# Changing a nanobody one side chain at a time

The target is a DNA ligase D 3'-phosphoesterase domain-containing protein.

Target sequence: MDGEDDGLRDYHGKRDFGRTGEPAGPGAPGEGGAPGGDGPPRFVVQIHDASTLHFDFRLQVADVLKSWSVPKGPSADPRDKRLAVPTEDHPLEYEEFEGVIPAGEYGGGTVIVWDHGTYEPLSHDRRGRPVDFAESLAHGHARFRLHGAKLRGEYALTRFRGGPDGDAGADAAWLLVKTAGGGRGHGTPDPRRARSARTGRTLARVAAEHGEE

Starting nanobody sequence (numbered sequentially, not by an antibody scheme): QVQLVESGGGSVQAGGSLRLSCAASGNTDNIDLMGWFRQAPGKEREGVAALPVIIEIAYYADSVKGRFTVSLDNAKNTVYLQMNSLKPEDTALYYCAADYGFNDKALLKPEQYDYWGQGTQVTVSA

Here is the predicted structure of the unmutated complex.
């Protein structure tokens, strides 16, 4: 069994980049992608108006965006436990993707970057030293602090069903929870009225602009 | 520092019930995992139940599934173990344990946990 160096294999396998405007990232045919950037790791929350309207939550880990579908969206209210379903890793360049994925393609629909920023891993060992964040995720529980335009403070992702070595045939399911820091916020905003942290556009505006092209 | 104090142990006849409590104090804001363990004479300490605090979905050893229930009262920083349909083989010293993190493949492993109570004895007579 050979290890696959392309952490984007599933991402590439699901998409026809000749038909979508999505970034191909490193490892696609004909692409010379840059390695991951220096500096604090980044996060993004996208709103995706597809067959179902949902949020996507992504965290930079090494040279990919680890990704979860969060149907009800992240919440700044600690009482909310938001279902987070793992999805394929995405290229780092996807953080900036706003646009329309054509009907008939995987994930067809409109995407905006609702929030983005940096994050700070918070998991530590018994002696107070940081634990590798990828290892925390592999163990099914990771704490972090978000520094976004909209989401701020401490959050956790916790797996509660399945996982890489979970029960045969079980799908992985996680919860995304606001834990502490930054005070108690409101729940998730209405995704149809929400504006991109990147461009100020709503889903409707991005869709309208695409139709004018 | 976290301190854990168990209570509710005692003697009961087979088929009976007991409810154990574990009160946590000190630096409890960072507790991610609570667990119950037991040790019978001459045996290794074994996991009974585990509760990841943030999601509150409990995990149980096969030997106690359907008979034992763990629950959490966040307002009192107290975890409970309701033990029903007790059997003589449930006789053991029961420990509460806590940790600031967890590996979800090691929830019932004693090595996962940094903080331990002193234990409370449960004796089930035939």
């Amino acid at each position: 069994m050979d290890g696959e160096d392309d952490g984007l294999r599933d991402y590439h396998g699901k998409r026809d980049f000749g038909r979508t405007g999505e970034p191909a990232g490193p490892g696609a045919p004909g692409e010379g992608g840059a390695p991951g950037g220096d500096g604090p790791p980044r996060f993004v929350v996208q709103i995706h108006d597809a067959s179902t309207l949902h949020f996507d939550f992504r965290l930079q880990v090494a040279d990919v965006l680890k990704s979860w579908s969060v149907p009800k969206g992240p919440s700044a209210d600690p009482r909310d436990k938001r279902l987070a379903v793992p999805t394929e890793d995405h290229p780092l360049e996807y953080e900036e993707f706003e646009g329309v994925i054509p009907a008939g393609e995987y994930g067809g629909g409109t995407v905006i970057v609702w929030d983005h920023g940096t994050y700070e891993p918070l998991s530590h060992d018994r002696r107070g030293r940081p634990v590798d964040f990828a290892e925390s995720l592999a163990h099914g529980h990771a704490r972090f602090r978000l520094h976004g335009a909209k989401l701020r403070g401490e959050y956790a992702l916790t797996r509660f069903r399945g996982g890489p070595d979970g029960d045969a045939g079980a799908d992985a399911a996680w919860l995304l929870v606001k834990t502490a820091g930054g005070g108690r916020g409101h729940g998730t905003p209405d995704p149809r009225r929400a504006r991109s942290a990147r461009t100020g556009r709503t889903l409707a505006r991005v869709a309208a602009e695409h139709g004018e092209e | 520092q976290v301190q854990l104090v168990e209570s509710g142990g005692g003697s009961v006849q087979a088929g009976g019930s007991l409810r154990l409590s574990c009160a946590a104090s000190g630096n409890t804001d960072n507790i991610d995992l609570m667990g119950w363990f037991r040790q019978a004479p001459g045996k290794e300490r074994e996991g009974v139940a585990a509760l990841p605090v943030i999601i509150e979905i409990a995990y149980y050893a096969d030997s106690v599934k359907g008979r034992f229930t763990v629950s959490l009262d966040n307002a009192k920083n107290t975890v409970y173990l309701q033990m029903n349909s007790l059997k003589p083989e449930d006789t053991a010293l029961y420990y509460c344990a806590a940790d600031y993190g967890f590996n979800d493949k090691a929830l019932l492993k004693p090595e996962q946990y940094d903080y331990w109570g002193q234990g409370t004895q449960v004796t089930v007579s035939a």

Every structure and binding outcome here comes from prediction, and none has been measured.

## Ile55Tyr

Ile55Tyr, in the binder's CDR2 loop, makes predicted affinity fall sharply. In the parent, which at this point is the starting design, Ile55 rests against target Thr158 and Leu175, both on β-strands. With tyrosine there, the nanobody cannot be placed reliably on the target. A likely reading is that this patch suits a compact aliphatic side chain and has trouble fitting a long ring with a polar tip. Ile55 stays.

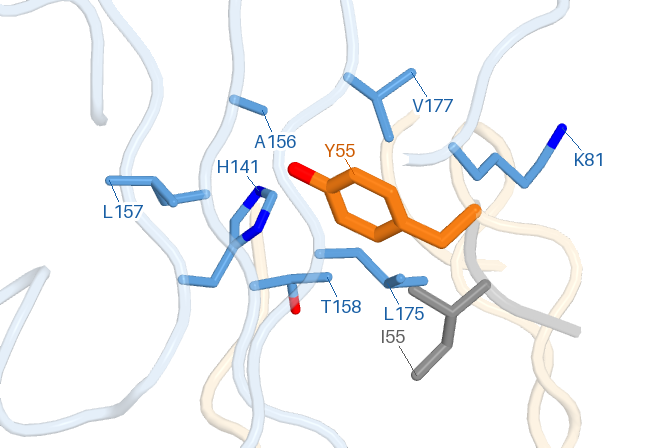
Ile55Tyr is shown with the old side chain in gray, the new one in orange and target residues, including Thr158 and Leu175, in blue. Here and below, any dashes link polar atoms that lie close in one sampled model; the text counts only contacts that most of the models share.

## Ile57Phe

The modelled interface deteriorates with Ile57Phe, a little further along CDR2. The parent's isoleucine lies against target Phe160, whereas the mutant has no dependable binding arrangement. Two aromatic rings can pair well, but only at a suitable distance and angle. Since both isoleucine and phenylalanine are hydrophobic, size or shape is the probable difficulty, and the change is dropped.

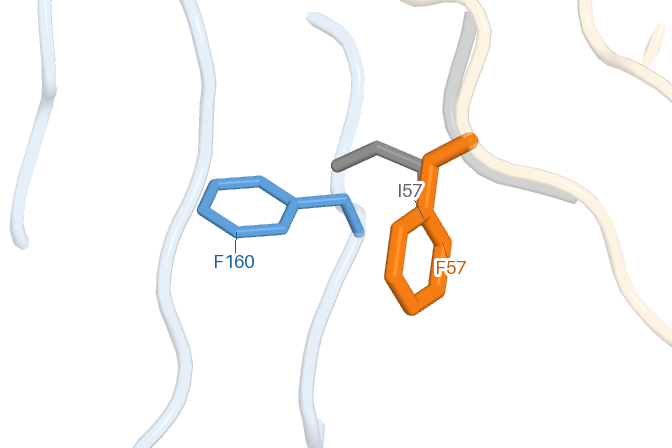
Ile57Phe is overlaid on the parent's pose beside target Phe160.

## Asp104Leu

With Asp104Leu in CDR3, predicted affinity falls. Binder Asp104 has two roles: its backbone hydrogen-bonds to the backbone of target His139, and its carboxylate forms a salt bridge with target Arg159. Leucine branches at the same point but carries no charge. The mutant's placement is uncertain, so the missing salt bridge is an inferred cause. The parent is kept.

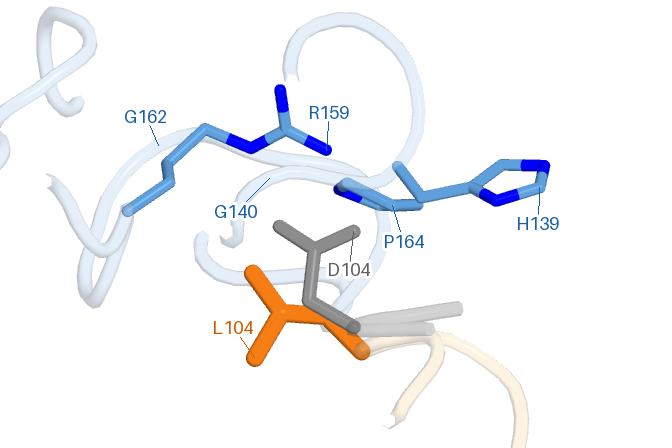
Asp104Leu appears with target residues including His139, Gly140 and Arg159.

## Ile54Glu

Ile54Glu, in CDR2, causes the modelled interface to deteriorate badly. The isoleucine sits against target Ala156 and Val177, small nonpolar strand residues, and no convincing complex emerges with glutamate. Burying a carboxylate means stripping away its water, and neither target side chain offers a charge or hydrogen bond in return. That cost plausibly explains the result, and Ile54 remains.

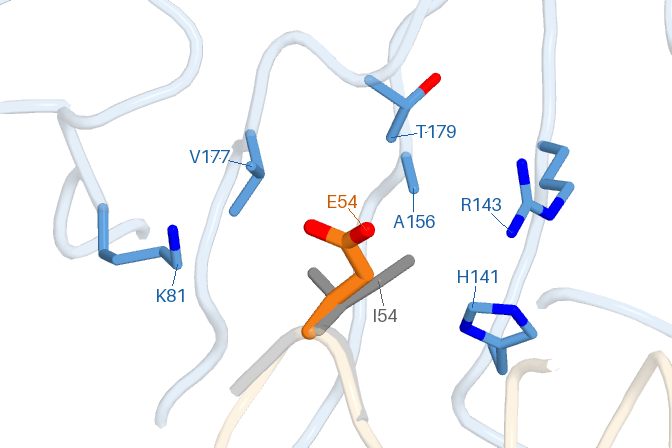
Ile54Glu is laid onto the parent's pose among target residues including Ala156, Val177 and Thr179.

## Asp104Glu

Predicted affinity falls for the CDR3 mutant Asp104Glu. Glutamate preserves the negative charge, yet the parent's defined contacts with target His139 and Arg159 give way to an uncertain placement. Charge alone therefore seems insufficient. With the binder's backbone tied to target His139, an extra methylene may put the carboxylate in a poor position for target Arg159. Aspartate is retained.

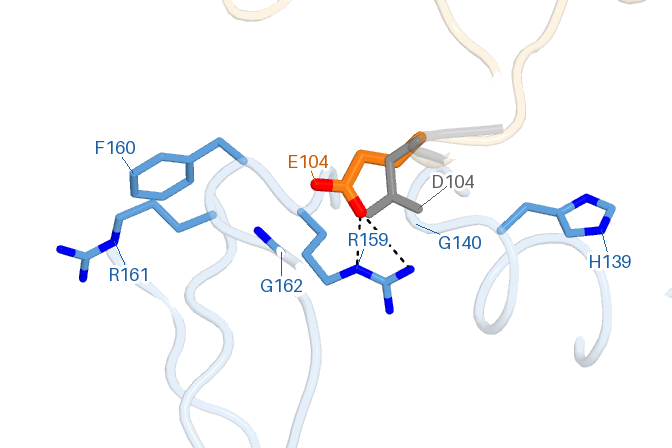
Asp104Glu is drawn with nearby target residues, among them His139, Arg159 and Arg161.

## Phe102Asp

Changing CDR3 by Phe102Asp brings a steep fall in predicted affinity. The parent's ring covers target His141 and Thr158, the latter also touched by binder Ile55, so CDR2 and CDR3 share one packing surface. The mutant finds no well-defined position on the target. A short, charged aspartate presumably cannot replace the ring's broad nonpolar face, and Phe102 stays.

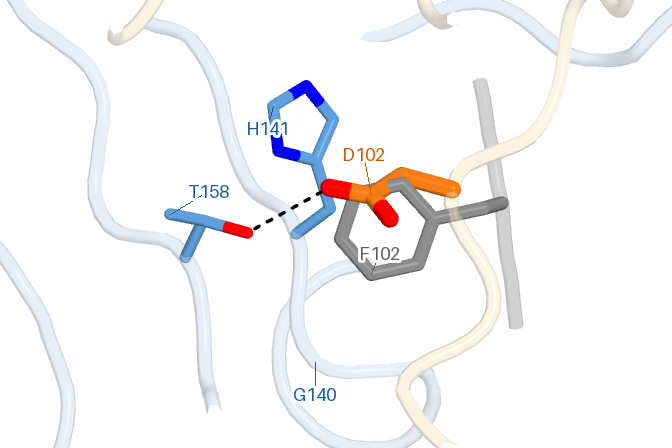
Phe102Asp is shown next to target Gly140, His141 and Thr158.

## Glu111Asp

The modelled interface improves greatly with Glu111Asp in CDR3. Neither the old glutamate nor the new aspartate holds a consistent contact with the target in this comparison, so the contacts do not explain the gain. The shorter side chain might favor a useful loop conformation, but that is conjecture. This mutant becomes the parent.

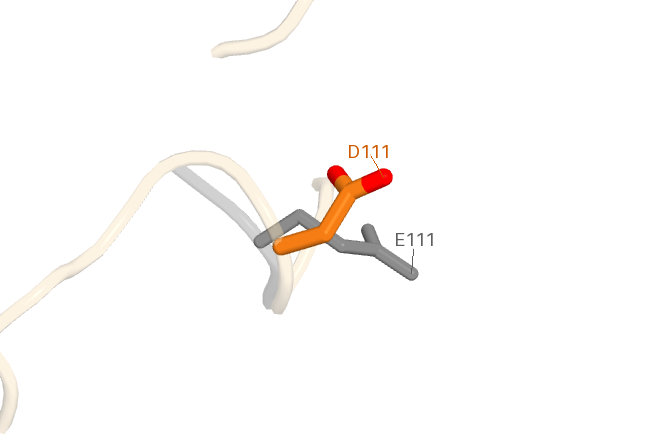
Glu111Asp is shown with no target residue near enough to draw.

## Asp99Asn

Asp99Asn, near the start of CDR3, makes predicted affinity rise over the new parent. The change removes a negative charge while keeping nearly the same shape. Position 99 has no lasting target contact before or after, which suggests an indirect effect, perhaps within the loop. It is carried forward, making the parent Asp99Asn+Glu111Asp.

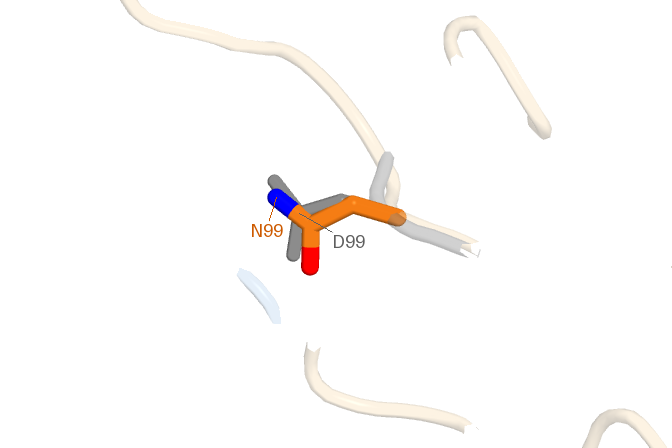
Asp99Asn appears in close-up, without any target residue in range.

## Tyr115His

Predicted affinity is essentially unchanged by Tyr115His, at the far end of CDR3. Tyrosine only grazes target Arg126, and histidine makes no persistent contact at all. Losing so marginal a touch appears to cost little, a reminder that being near the target is different from supporting the interface. The parent keeps Tyr115.

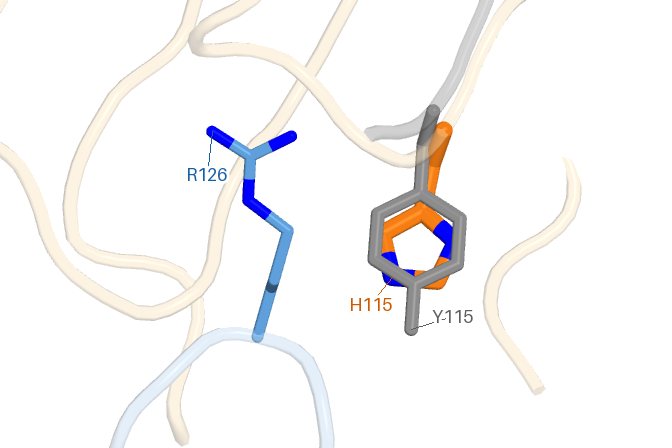
Tyr115His is drawn alongside target Arg126.

## Ile54Tyr

With Ile54Tyr in CDR2, the modelled interface deteriorates. In the current parent, Ile54 nestles against target Ala156, Val177 and Thr179. Tyrosine keeps the Thr179 contact but trades the other two for target His141 and Arg143, and it makes a backbone hydrogen bond to target Lys81. Elsewhere, binder Lys105 comes close to the similarly charged target Arg159.

New contacts need not make up for lost ones. Taken with Ile54Glu, this suggests that the fit of an aliphatic side chain on target Ala156 and Val177 is what matters here. Isoleucine is kept.

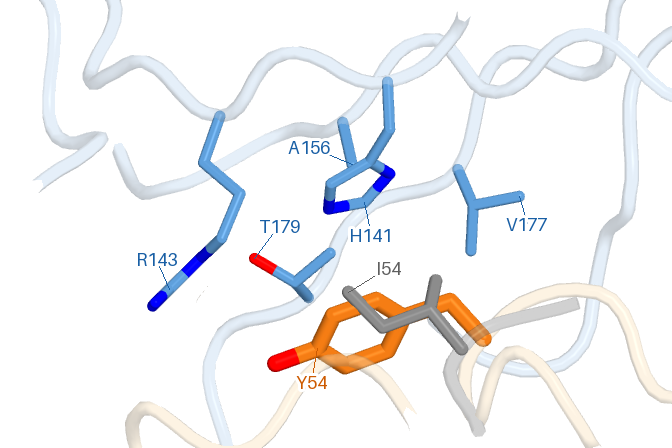
Ile54Tyr is shown amid target His141, Arg143, Ala156, Val177 and Thr179.

## Asp29Glu

The CDR1 change Asp29Glu leaves predicted affinity about where it was. Either acid merely brushes target Arg143, so the added length secures no firm interaction. Binder Lys105 again approaches target Arg159, this time with no net penalty, which argues against blaming that proximity alone for the Ile54Tyr result. The change is not adopted.

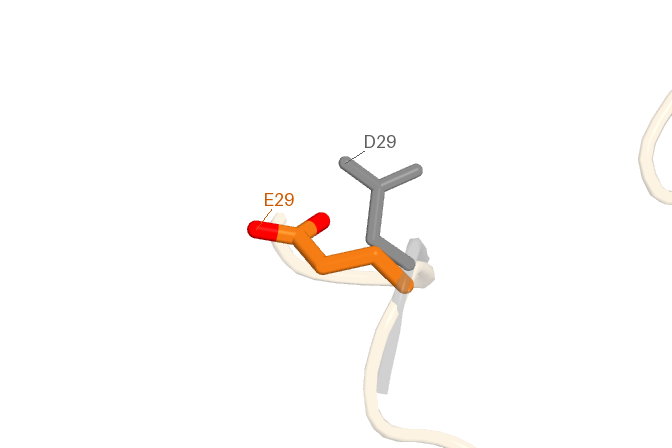
Asp29Glu is pictured with no target residue close enough to include.

## Ala106Gly

Predicted affinity falls a long way with Ala106Gly in CDR3. The alanine has no regular contact with the target, yet the glycine mutant lacks a trustworthy bound position, so no lost contact at this site accounts for the result. Glycine allows many more backbone conformations and may loosen the stretch that presents binder Phe102 and Asp104. Ala106 stays.

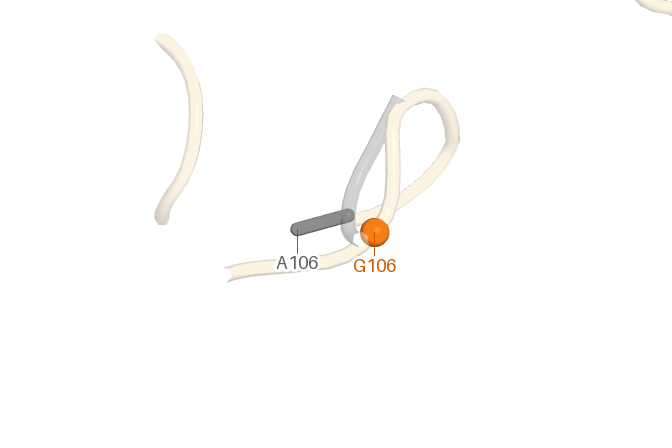
Ala106Gly is superimposed on the parent's pose, with no target residue near enough to show.

## Asp104Gln

For Asp104Gln in CDR3, the modelled interface deteriorates severely. The backbone hydrogen bond to target His139 survives, but the salt bridge to target Arg159 is gone, so the backbone contact seems insufficient by itself. Leucine and glutamine lack the charge, while glutamate has it at a longer reach. Together the three mutants suggest that this position needs both a negative charge and a short side chain. Asp104 remains.

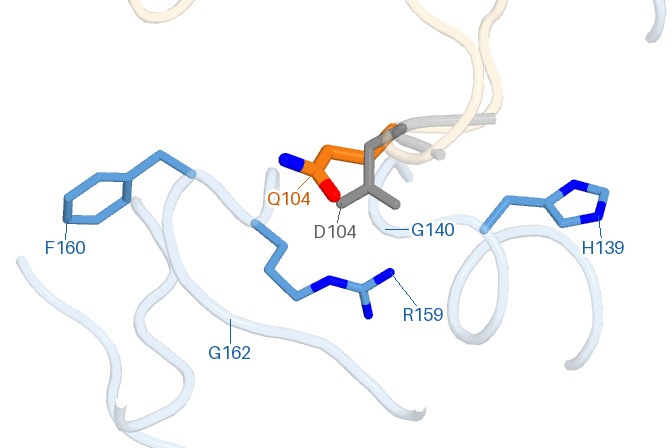
Asp104Gln is seen with target residues including His139, Arg159 and Phe160.

## Asp32Asn

A large fall in predicted affinity follows Asp32Asn in CDR1. The parent's aspartate hydrogen-bonds to target His141, forms a salt bridge with target Arg143 and lies against both. Asparagine is almost the same size and can still form hydrogen bonds, yet the mutant cannot be positioned with any certainty. The charge is probably the essential feature, and Asp32 is kept. The same substitution helps at binder position 99, showing how much the surroundings matter.

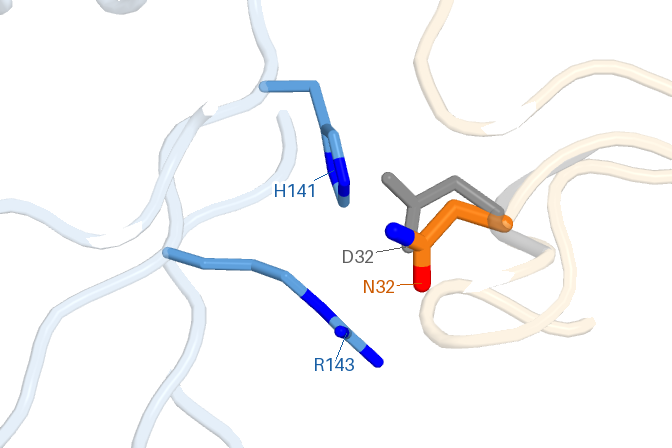
Asp32Asn is placed on the parent's pose near target His141 and Arg143.

## Leu107Arg

Predicted affinity rises with Leu107Arg in CDR3. Leucine makes no sustained target contact, while arginine hydrogen-bonds to the backbone of target Arg159. Two arginines might be expected to repel, but the partner here is the main chain, whose carbonyl oxygen can accept a hydrogen bond whatever the side chain's charge. The new bond plausibly supplies the gain, and the parent becomes Asp99Asn+Leu107Arg+Glu111Asp.

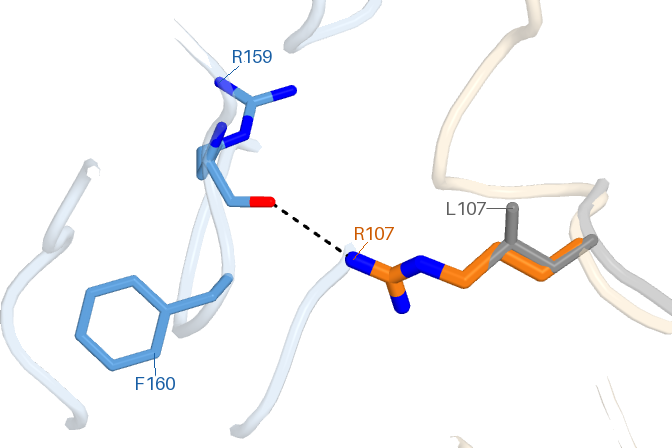
Leu107Arg is shown beside target Arg159 and Phe160.

## Thr28Ile

The modelled interface holds roughly level with Thr28Ile in CDR1. Neither residue engages the target consistently. Added hydrophobic surface generally helps when it has something to pack against, and here it apparently finds no partner on the target. The parent retains Thr28.

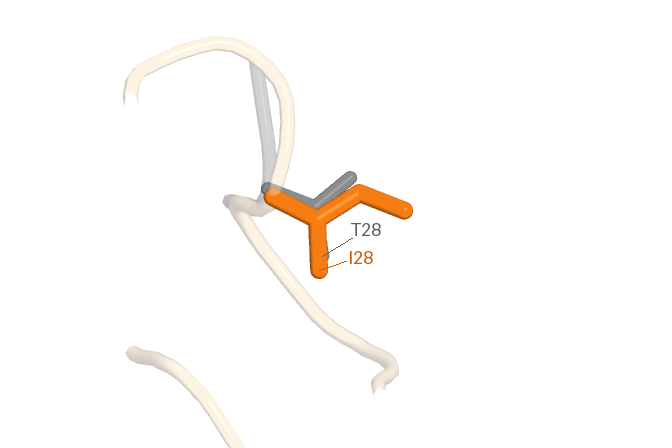
Thr28Ile is displayed with no target residue within drawing range.

## Arg107Met

When CDR3 takes the change Arg107Met, predicted affinity falls. Methionine is also long and flexible, but its side chain cannot donate a hydrogen bond, and the link to the backbone of target Arg159 disappears. Both leucine and methionine fare worse than arginine, supporting the idea that its polar tip is the useful part. Arg107 stays.

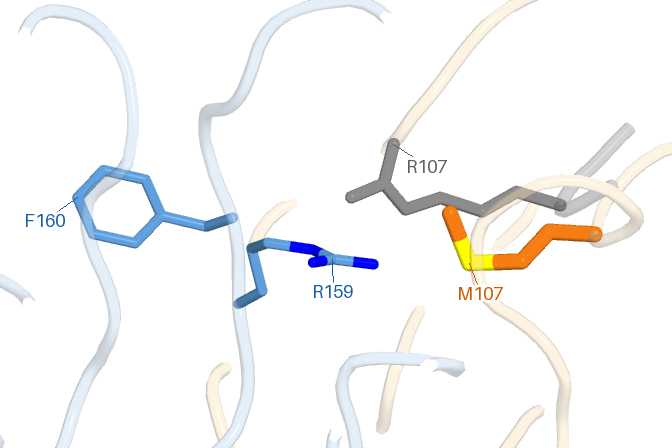
Arg107Met appears with target Arg159 and Phe160.

## Ile31Asp

Ile31Asp, in CDR1, makes the modelled interface deteriorate. The isoleucine lightly touches target Arg143, and aspartate forms no stable contact despite being opposite in charge to that arginine. Elsewhere, binder Tyr100 gains a hydrogen bond to the backbone of target Leu122 and leans on target His124. These contacts do not readily explain the loss, though isoleucine may help support the shape of its own loop. The change is dropped.

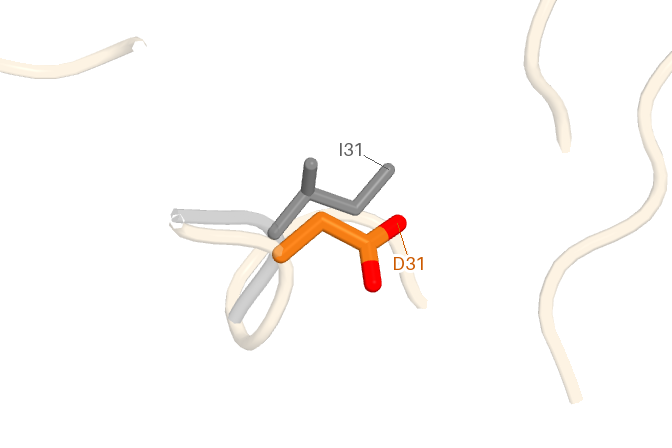
Ile31Asp is shown with no target residue close enough to appear.

## The final design

The best design overall is Asp99Asn+Leu107Arg+Glu111Asp, with a confidently modelled interface and a predicted affinity far above that of the starting nanobody.

Final sequence: QVQLVESGGGSVQAGGSLRLSCAASGNTDNIDLMGWFRQAPGKEREGVAALPVIIEIAYYADSVKGRFTVSLDNAKNTVYLQMNSLKPEDTALYYCAANYGFNDKARLKPDQYDYWGQGTQVTVSA

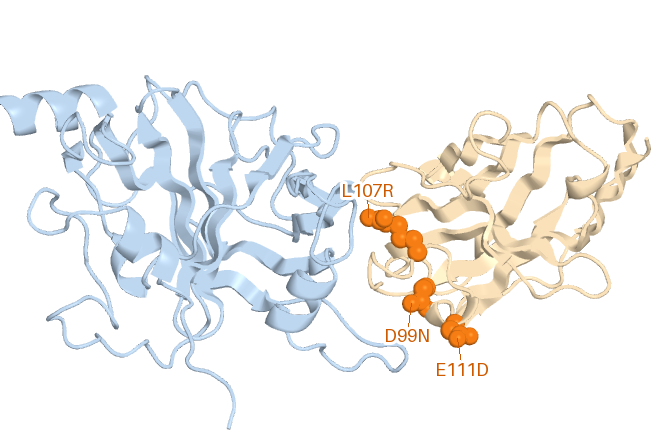
The whole final complex shows the target in pale blue, the binder in pale orange and the side chains that differ from the start as orange spheres.

## What this target wants from a binder

The predictions favor closely fitted nonpolar side chains on the target's strands. Binder Ile54 covers target Ala156, Val177 and Thr179, Ile55 meets target Thr158 and Leu175, and Ile57 meets target Phe160. Binder Phe102 adds a ring against target His141. Aromatic replacements for these isoleucines are disfavored, as are acids at binder positions 54 and 102.

Alongside this packing, the models favor aspartates paired with target arginines: binder Asp32 with target Arg143, and binder Asp104 with target Arg159. Avoid neutralizing either or lengthening Asp104. At binder position 107, arginine is preferred over the nonpolar alternatives tried, probably for its hydrogen bond to the target backbone.

Other contacts complete the final model, though no mutant tests them individually. Binder Tyr59 engages target Phe160, Asn103 touches target His139, Lys105 touches target Asp165, and Asp114 forms a salt bridge with target Arg126.

Finally, the predictions favor Ile31, Asn99, Ala106 and Asp111 in the binder for reasons that direct contacts leave unclear. Asp111 does make a backbone hydrogen bond to target Arg126 in the final model, but that bond is not evident when the change first helps. Loop shape may matter at these positions, so a residue with little target contact should not be assumed free to change.